# Tuning a nanobody against a HicB-like antitoxin

The target is a HicB-like antitoxin domain-containing protein from Chloroflexota: MRQGEWMEYTVIIRKAPDGFYIASCPLIPEAHAQGKTYEECLANIKEVLELCIEYRKERGEEIPREIEAKKVTVAI

The starting binder is a 116-residue nanobody: QLQLVESGGGLVQAGGSLRLSCTASGSTRVMGWFRQGPGKEREFVAVIVVRNLSSYYVDSVKGRFTISRDNAKNTLYLQMNSLKSEDTAVYYCAALPDTDDNRIYWGKGTRVTVSS

This is the structural model for those sequences.
Amino acid sequence: MRQGEWMEYTVIIRKAPDGFYIASCPLIPEAHAQGKTYEECLANIKEVLELCIEYRKERGEEIPREIEAKKVTVAI
Amino acid sequence: QLQLVESGGGLVQAGGSLRLSCTASGSTRVMGWFRQGPGKEREFVAVIVVRNLSSYYVDSVKGRFTISRDNAKNTLYLQMNSLKSEDTAVYYCAALPDTDDNRIYWGKGTRVTVSS
């Protein structure tokens, strides 16, 4: 486990038609990953998020802080 | 200190291909390619997770570019096919080291110019 400050981010994981899992992060929209299993996909998006966040830090960009993820019910 | 050295950039006609390389001086856990076109901010292109070589691409290059890694040579590749003028950019290799160091490291970039 790496030492230092940690932040939590909501990721959206879906299953693609080919059976792969795909992950994205709404607050860090450039971060995407995939995996053959749910657990692999989750581990992969973690690595990609860390790369993307370190890139933002180097550019002097504010790292967005997640307040809350909410599900809302809508008519379709 | 992780050092990354890119090579393989050049001038190519639209529809052509180039292969970029990036050699790392030490172990990495995630690597990627970013690019900066004229008058634009640096943008994500592709990423590979080193432990399992899982990869992902920005939509604009999907199907045309392939990221890969030769673990024995500690070298990251970007095979760029069906090049378009909008692919013209300086391409940068990026990585997080596989150590306690949490910093992102960059190469100096390699220029790709796609002429019509």

The site centers on a helical stretch of the target, from E40 to R59, where glutamates surround the hydrophobic V48, L51 and Y55. A neighboring target strand contributes H32, A33 and Q34. Numbering runs sequentially along each chain and follows no antibody scheme. All structures and binding effects here are computed estimates, with nothing measured.

## 1. R29Q and I104L

Can you tell whether R29Q with I104L damages the interface? Yes, predicted binding suffers.

Binder R29, in CDR1, forms salt bridges with target E47 and E50, while I104, in CDR3, rests against target L51, E54, Y55 and E58. The variant cannot be placed reliably. Losing the charge pairing is a plausible cause, though neither mutation is tested alone.

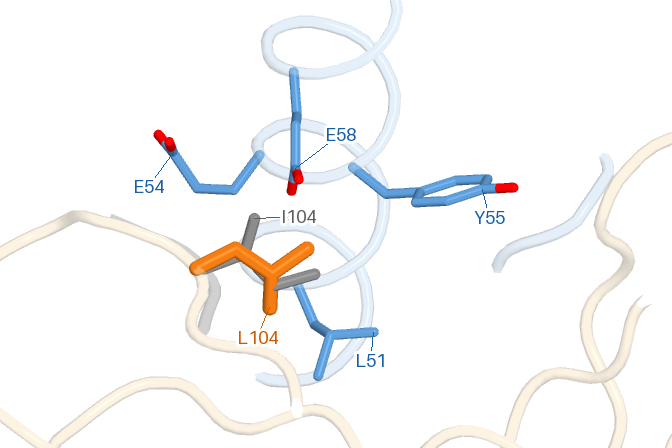
I104L beside target L51, E54, Y55 and E58, with the old side chain gray, the new one orange and target residues blue. Here and below, any dashes link polar atoms that lie close in one sampled model; the text goes by what most predictions agree on, which may be fewer bonds.

## 2. S54I and Y56N

True or false: the S54I, Y56N variant and the current lead bind about equally? False; the variant is predicted to bind worse.

In CDR2, binder S54 hydrogen-bonds to target N44 and the Q34 backbone, and Y56 covers target H32 and A33. Isoleucine lacks serine's hydroxyl, but without a dependable pose the cause stays open.

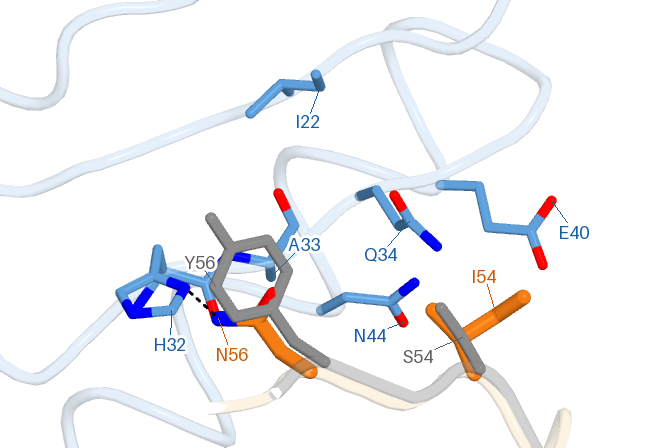
S54I and Y56N near target H32, A33, Q34 and N44.

## 3. N52D and I104G

Does N52D with I104G improve binding, or is it a liability? It greatly improves predicted binding, and this variant becomes the current lead.

Binder D52, in CDR2, keeps a hydrogen bond to target N44 but trades another, to E40, for charge repulsion. G104 gives up isoleucine's packing and forms a backbone hydrogen bond to target E54. Framework residues R42 and F44 gain packing against target R59 and E30 respectively, so removing bulk may let the nanobody settle differently.

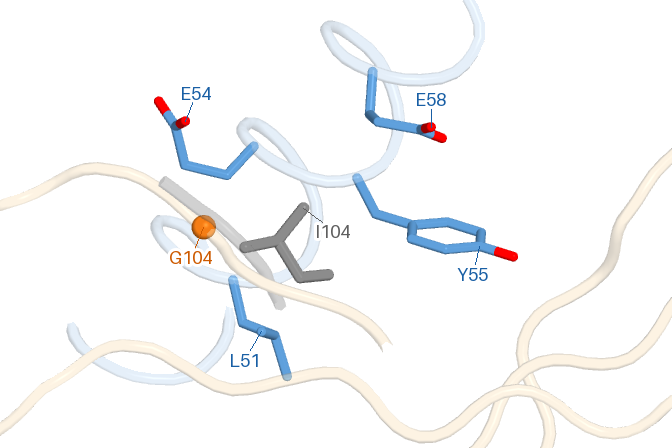
I104G beside target L51, E54, Y55 and E58.

## 4. V30N and L96K

Does V30N with L96K harm the interface? Yes, predicted binding suffers badly.

Binder V30 touches target E47 and L51, and L96, in CDR3, lies against target E50, L51 and E54. No trustworthy pose emerges, perhaps because polar replacements make a poor cover for that leucine.

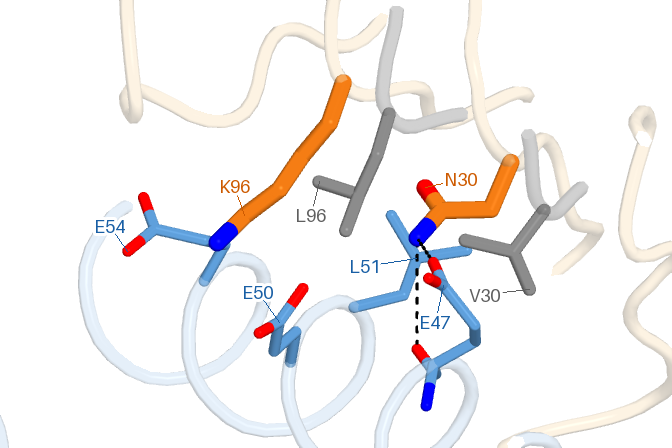
V30N and L96K near target E47, E50, L51 and E54.

## 5. L96S and N102R

True or false: L96S with N102R leaves binding about the same? False; modelled binding is far worse.

Serine shortens binder L96's reach toward target L51, and arginine puts positive charge where binder N102 grazes target R2 and E54. Either could hurt, but the new contacts are uncertain.

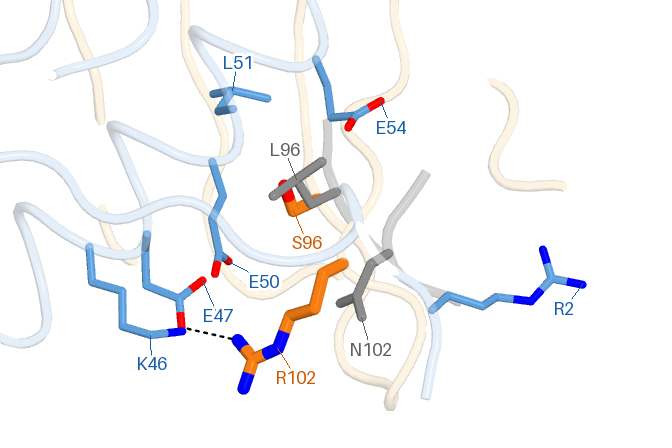
L96S and N102R near target R2, E50, L51 and E54.

## 6. V49T and G104R

Is V49T with G104R a benefit or a liability? It is a severe predicted liability.

Binder V49, in CDR2, sits against target N44 and E47, and G104 bonds to target E54. The variant finds no clear placement. Added polarity at 49 or bulk at 104 may outweigh arginine's attraction to the acidic helix.

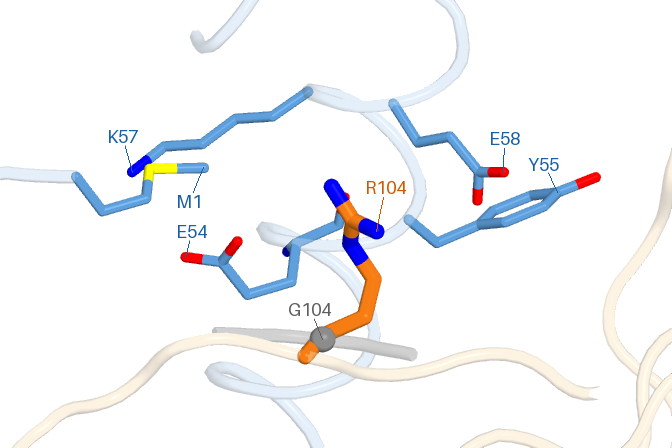
G104R near target E54, Y55, K57 and E58.

## 7. R51G and Y56F

Would you expect R51G with Y56F to damage the interface? Yes, computed binding falls sharply.

Glycine removes the CDR2 arginine that hydrogen-bonds to target N44, while phenylalanine retains the ring that meets target H32. The arginine looks the greater loss, though no reliable structure confirms this.

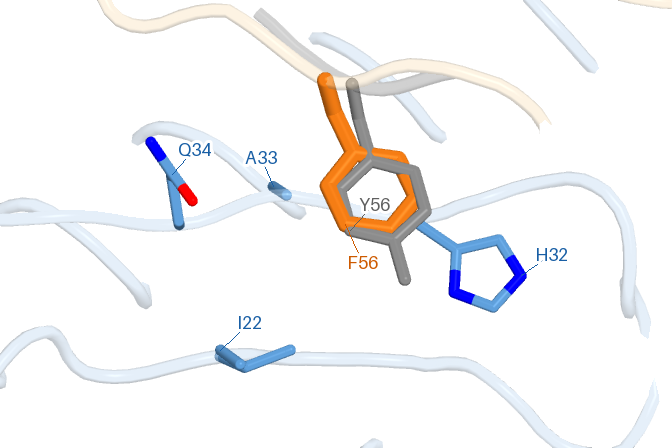
Y56F near target I22, H32, A33 and Q34.

## 8. Y56G and A95V

True or false: the Y56G, A95V variant matches the current lead? False; its predicted binding is much weaker.

Glycine strips away the binder ring lying on target H32, and valine enlarges a CDR3 residue that only brushes target L51. Lost packing or crowding could explain why the pose becomes uncertain.

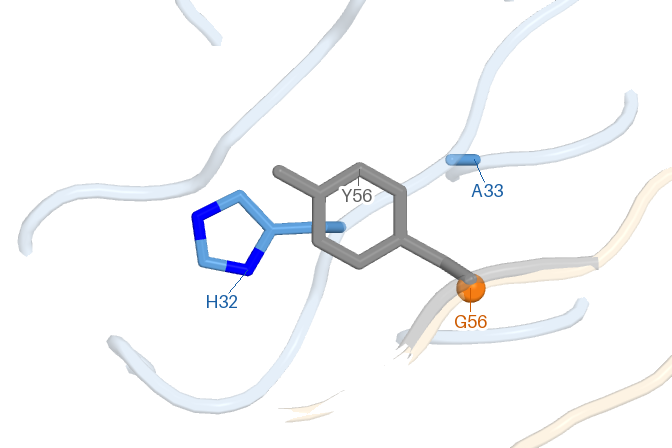
Y56G near target H32 and A33, with the variant laid onto the earlier design's pose.

## 9. Y56N and G104H

Does Y56N with G104H help or hinder? It strongly hinders predicted binding.

Binder Y56 contacts target H32, and G104 bonds to target E54, but their replacements cannot be positioned with confidence. Histidine may obstruct the backbone's approach to the helix.

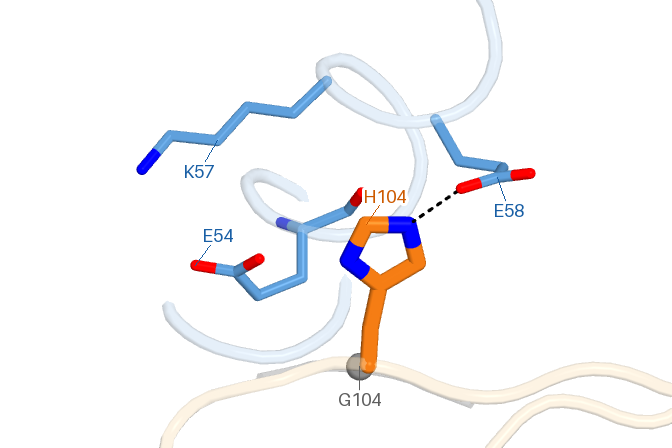
G104H near target E54, K57 and E58.

## 10. D100F and N102W

Do D100F and N102W damage the interface? Yes, modelled binding weakens.

In CDR3, binder D100 shares a backbone hydrogen bond with target M1, whereas F100 has no lasting partner. W102 leans more fully on target R2 than asparagine does, apparently without making up the difference.

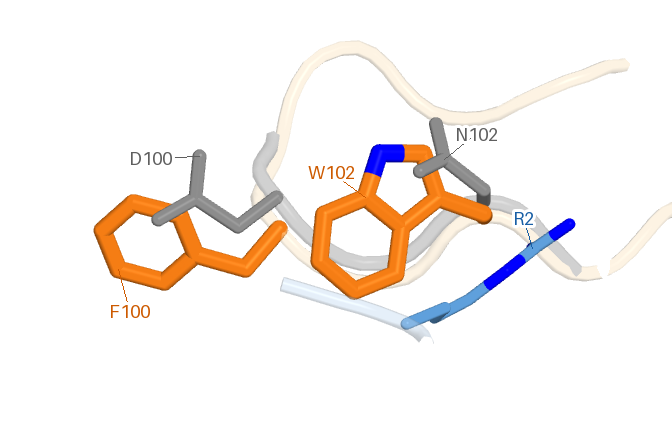
D100F and N102W with target R2.

## 11. Y56L and D100L

True or false: Y56L with D100L makes little difference? False; predicted binding is far poorer.

Leucines replace the binder's aromatic contact with target H32 and the aspartate whose backbone meets target M1. No convincing complex results, so the contacts cannot apportion the loss.

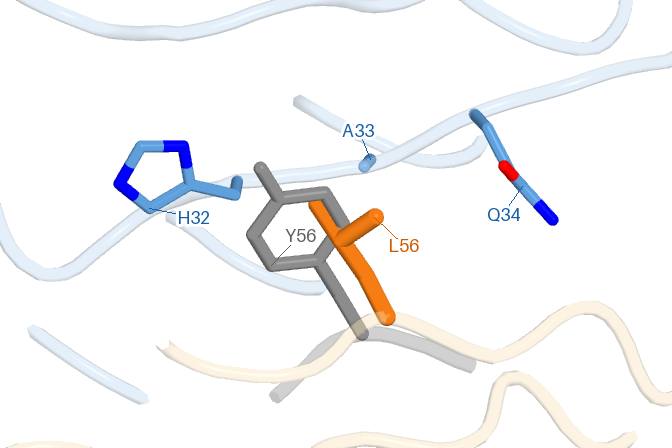
Y56L near target H32, A33 and Q34.

## 12. S54M and S55N

Does S54M with S55N improve binding or impair it? It improves predicted binding, and both mutations join the current lead.

Binder M54 exchanges serine's hydrogen bond to target N44 for packing across A33, Q34 and N44. N55 turns a glancing contact with target Q34 into a backbone hydrogen bond. Flexible methionine may fill the space between strand and helix, though either mutation could supply the gain.

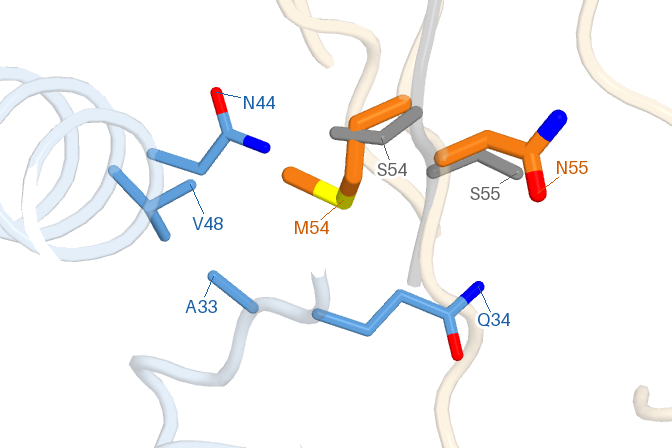
S54M and S55N near target A33, Q34, N44 and V48.

## 13. V30I and N55S

Can you tell whether V30I with N55S hurts the interface? Yes, computed binding drops steeply.

Binder I30 adds target V48 to valine's contacts, and S55 keeps the backbone bond to target Q34. However, binder M54 leaves target A33 and N44 for F20, a shift that may cost more than the added contact provides.

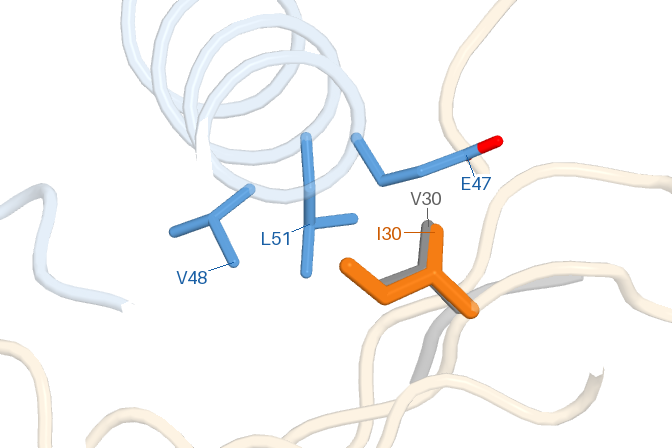
V30I beside target E47, V48 and L51.

## 14. D52N and G104I

True or false: the D52N, G104I variant binds about as well as the current lead? False; it is predicted to bind far worse.

Binder N52 regains its hydrogen bond to target E40, and I104 its packing along the helix. Yet the backbone bond to target E54 disappears, as does framework packing on target R59 and E30. This mirrors trial 3, suggesting that overall seating matters more than these restored contacts.

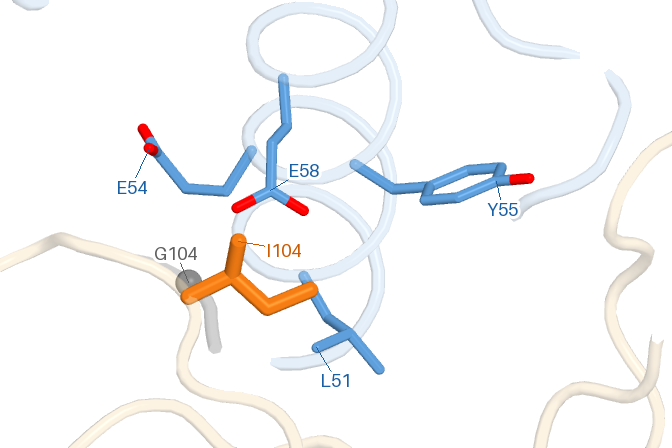
G104I beside target L51, E54, Y55 and E58.

## 15. V47W and N55S

Is V47W with N55S an improvement or a liability? It is a predicted liability.

Binder W47, at the edge of CDR2, still meets target V48, and S55 still bonds to target Q34. Binder M54 again moves from target A33 and N44 to F20. Trial 13 shares both this shift and N55S, which casts suspicion on serine without isolating it.

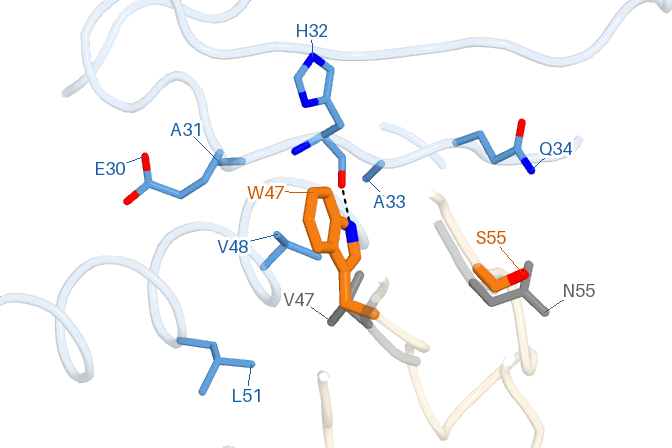
V47W and N55S near target H32, A33, Q34 and V48.

## 16. V30P and L96H

Would V30P with L96H damage the interface? Yes, expected binding deteriorates greatly.

Binder V30 and L96 both cover target L51, and replacing them leaves no dependable pose. Proline may distort CDR1, while histidine is more polar and less pliable than leucine.

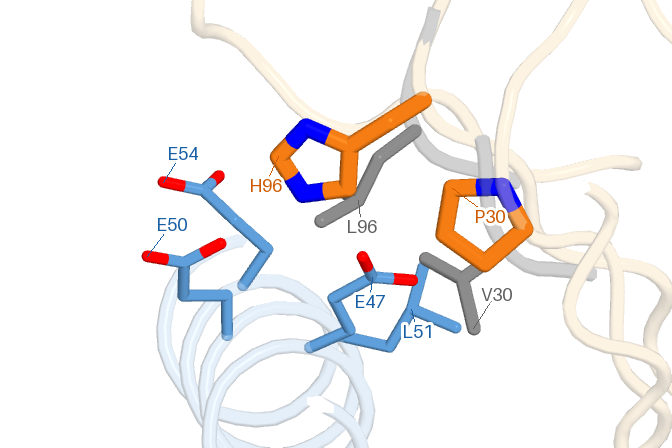
V30P and L96H near target E47, E50, L51 and E54.

## 17. N55T and Y56N

True or false: N55T with Y56N leaves binding roughly unchanged? False; predicted binding improves, and both mutations enter the current lead.

Binder T55 preserves the backbone bond to target Q34. N56 still touches target H32 and adds a hydrogen bond to Q34, while binder F44 reaches target C52. The amide plausibly suits this strand, so the losses in trials 2 and 9 may reflect Y56N's companion mutations or different neighbors.

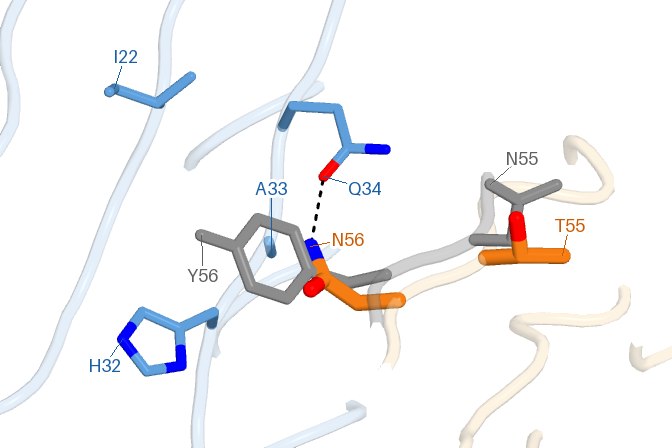
N55T and Y56N near target I22, H32, A33 and Q34.

## 18. V49I and L96W

Does V49I with L96W strengthen binding or undermine it? It badly undermines predicted binding.

Binder V49 rests on target E47, and L96 on target E50, L51 and E54. Both replacements are hydrophobic but larger, so crowding may be why no clear pose is found.

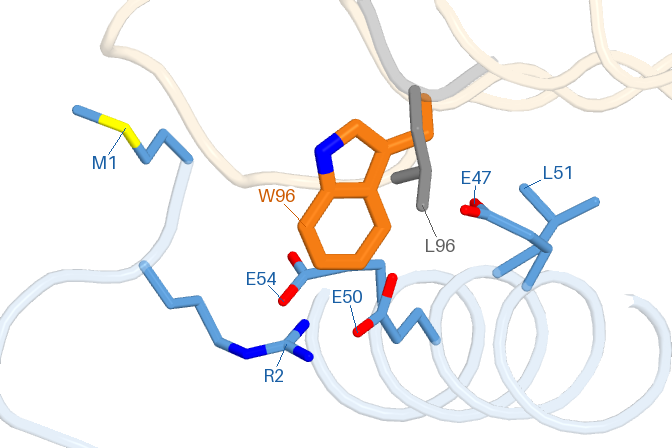
L96W near target E47, E50, L51 and E54.

## 19. T99S and G104I

Does T99S with G104I harm the interface? Yes, modelled binding suffers.

Binder position 99, in CDR3, makes no stable contact with either side chain. I104 regains helix packing but loses the backbone bond to target E54, while binder Q36 loses its hydrogen bond to target R59 and R42 its packing there. With D52 unchanged, this points more directly toward glycine's value at 104.

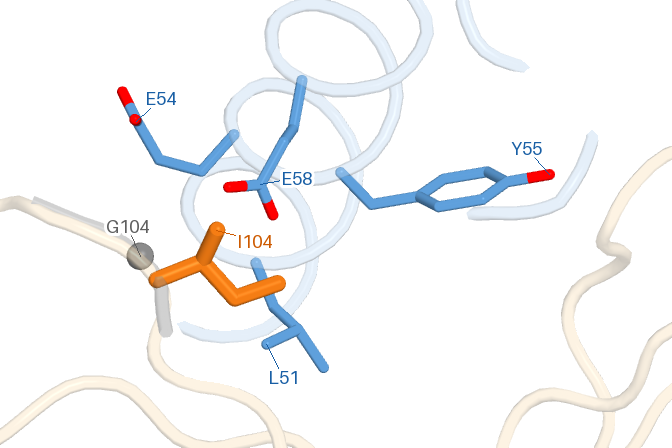
G104I beside target L51, E54, Y55 and E58.

## What this target wants

The best design comes from trial 17 and carries N52D, S54M, S55T, Y56N and I104G: QLQLVESGGGLVQAGGSLRLSCTASGSTRVMGWFRQGPGKEREFVAVIVVRDLMTNYVDSVKGRFTISRDNAKNTLYLQMNSLKSEDTAVYYCAALPDTDDNRGYWGKGTRVTVSS

Its interface is modelled with confidence, and its predicted binding is far better than the starting design's.

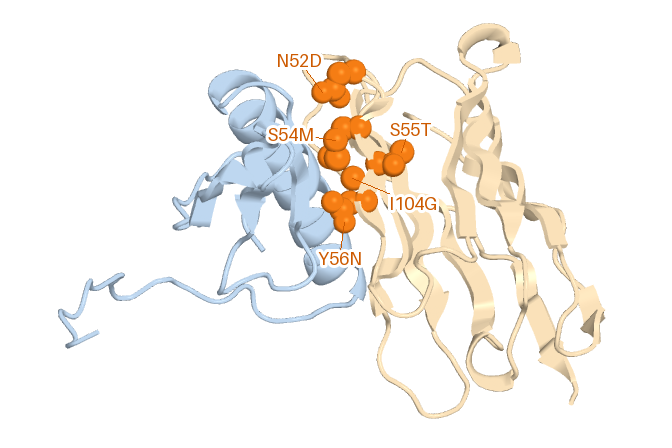
The final complex, with the target pale blue, the binder pale orange and side chains that differ from the start as orange spheres.

Along the helix, the predictions favor modest hydrophobic side chains at binder V30, V47, V49 and L96, covering target E47, V48 and L51, with aromatic F34 and W106 against target Y55. Binder R29 supplies positive charge for target E47 and E50, and R51 and D52 hydrogen-bond to target N44. Glycine appears best at binder 104, where the backbone reaches target E54.

Along the strand, they favor flexible M54 and small polar T55 and N56 on the binder, engaging target H32 through Q34.

They discourage bulk at binder 104, larger or polar replacements at 30, 49 and 96, and serine at 55 beside M54. Because every trial pairs its mutations, each single-position preference remains an inference.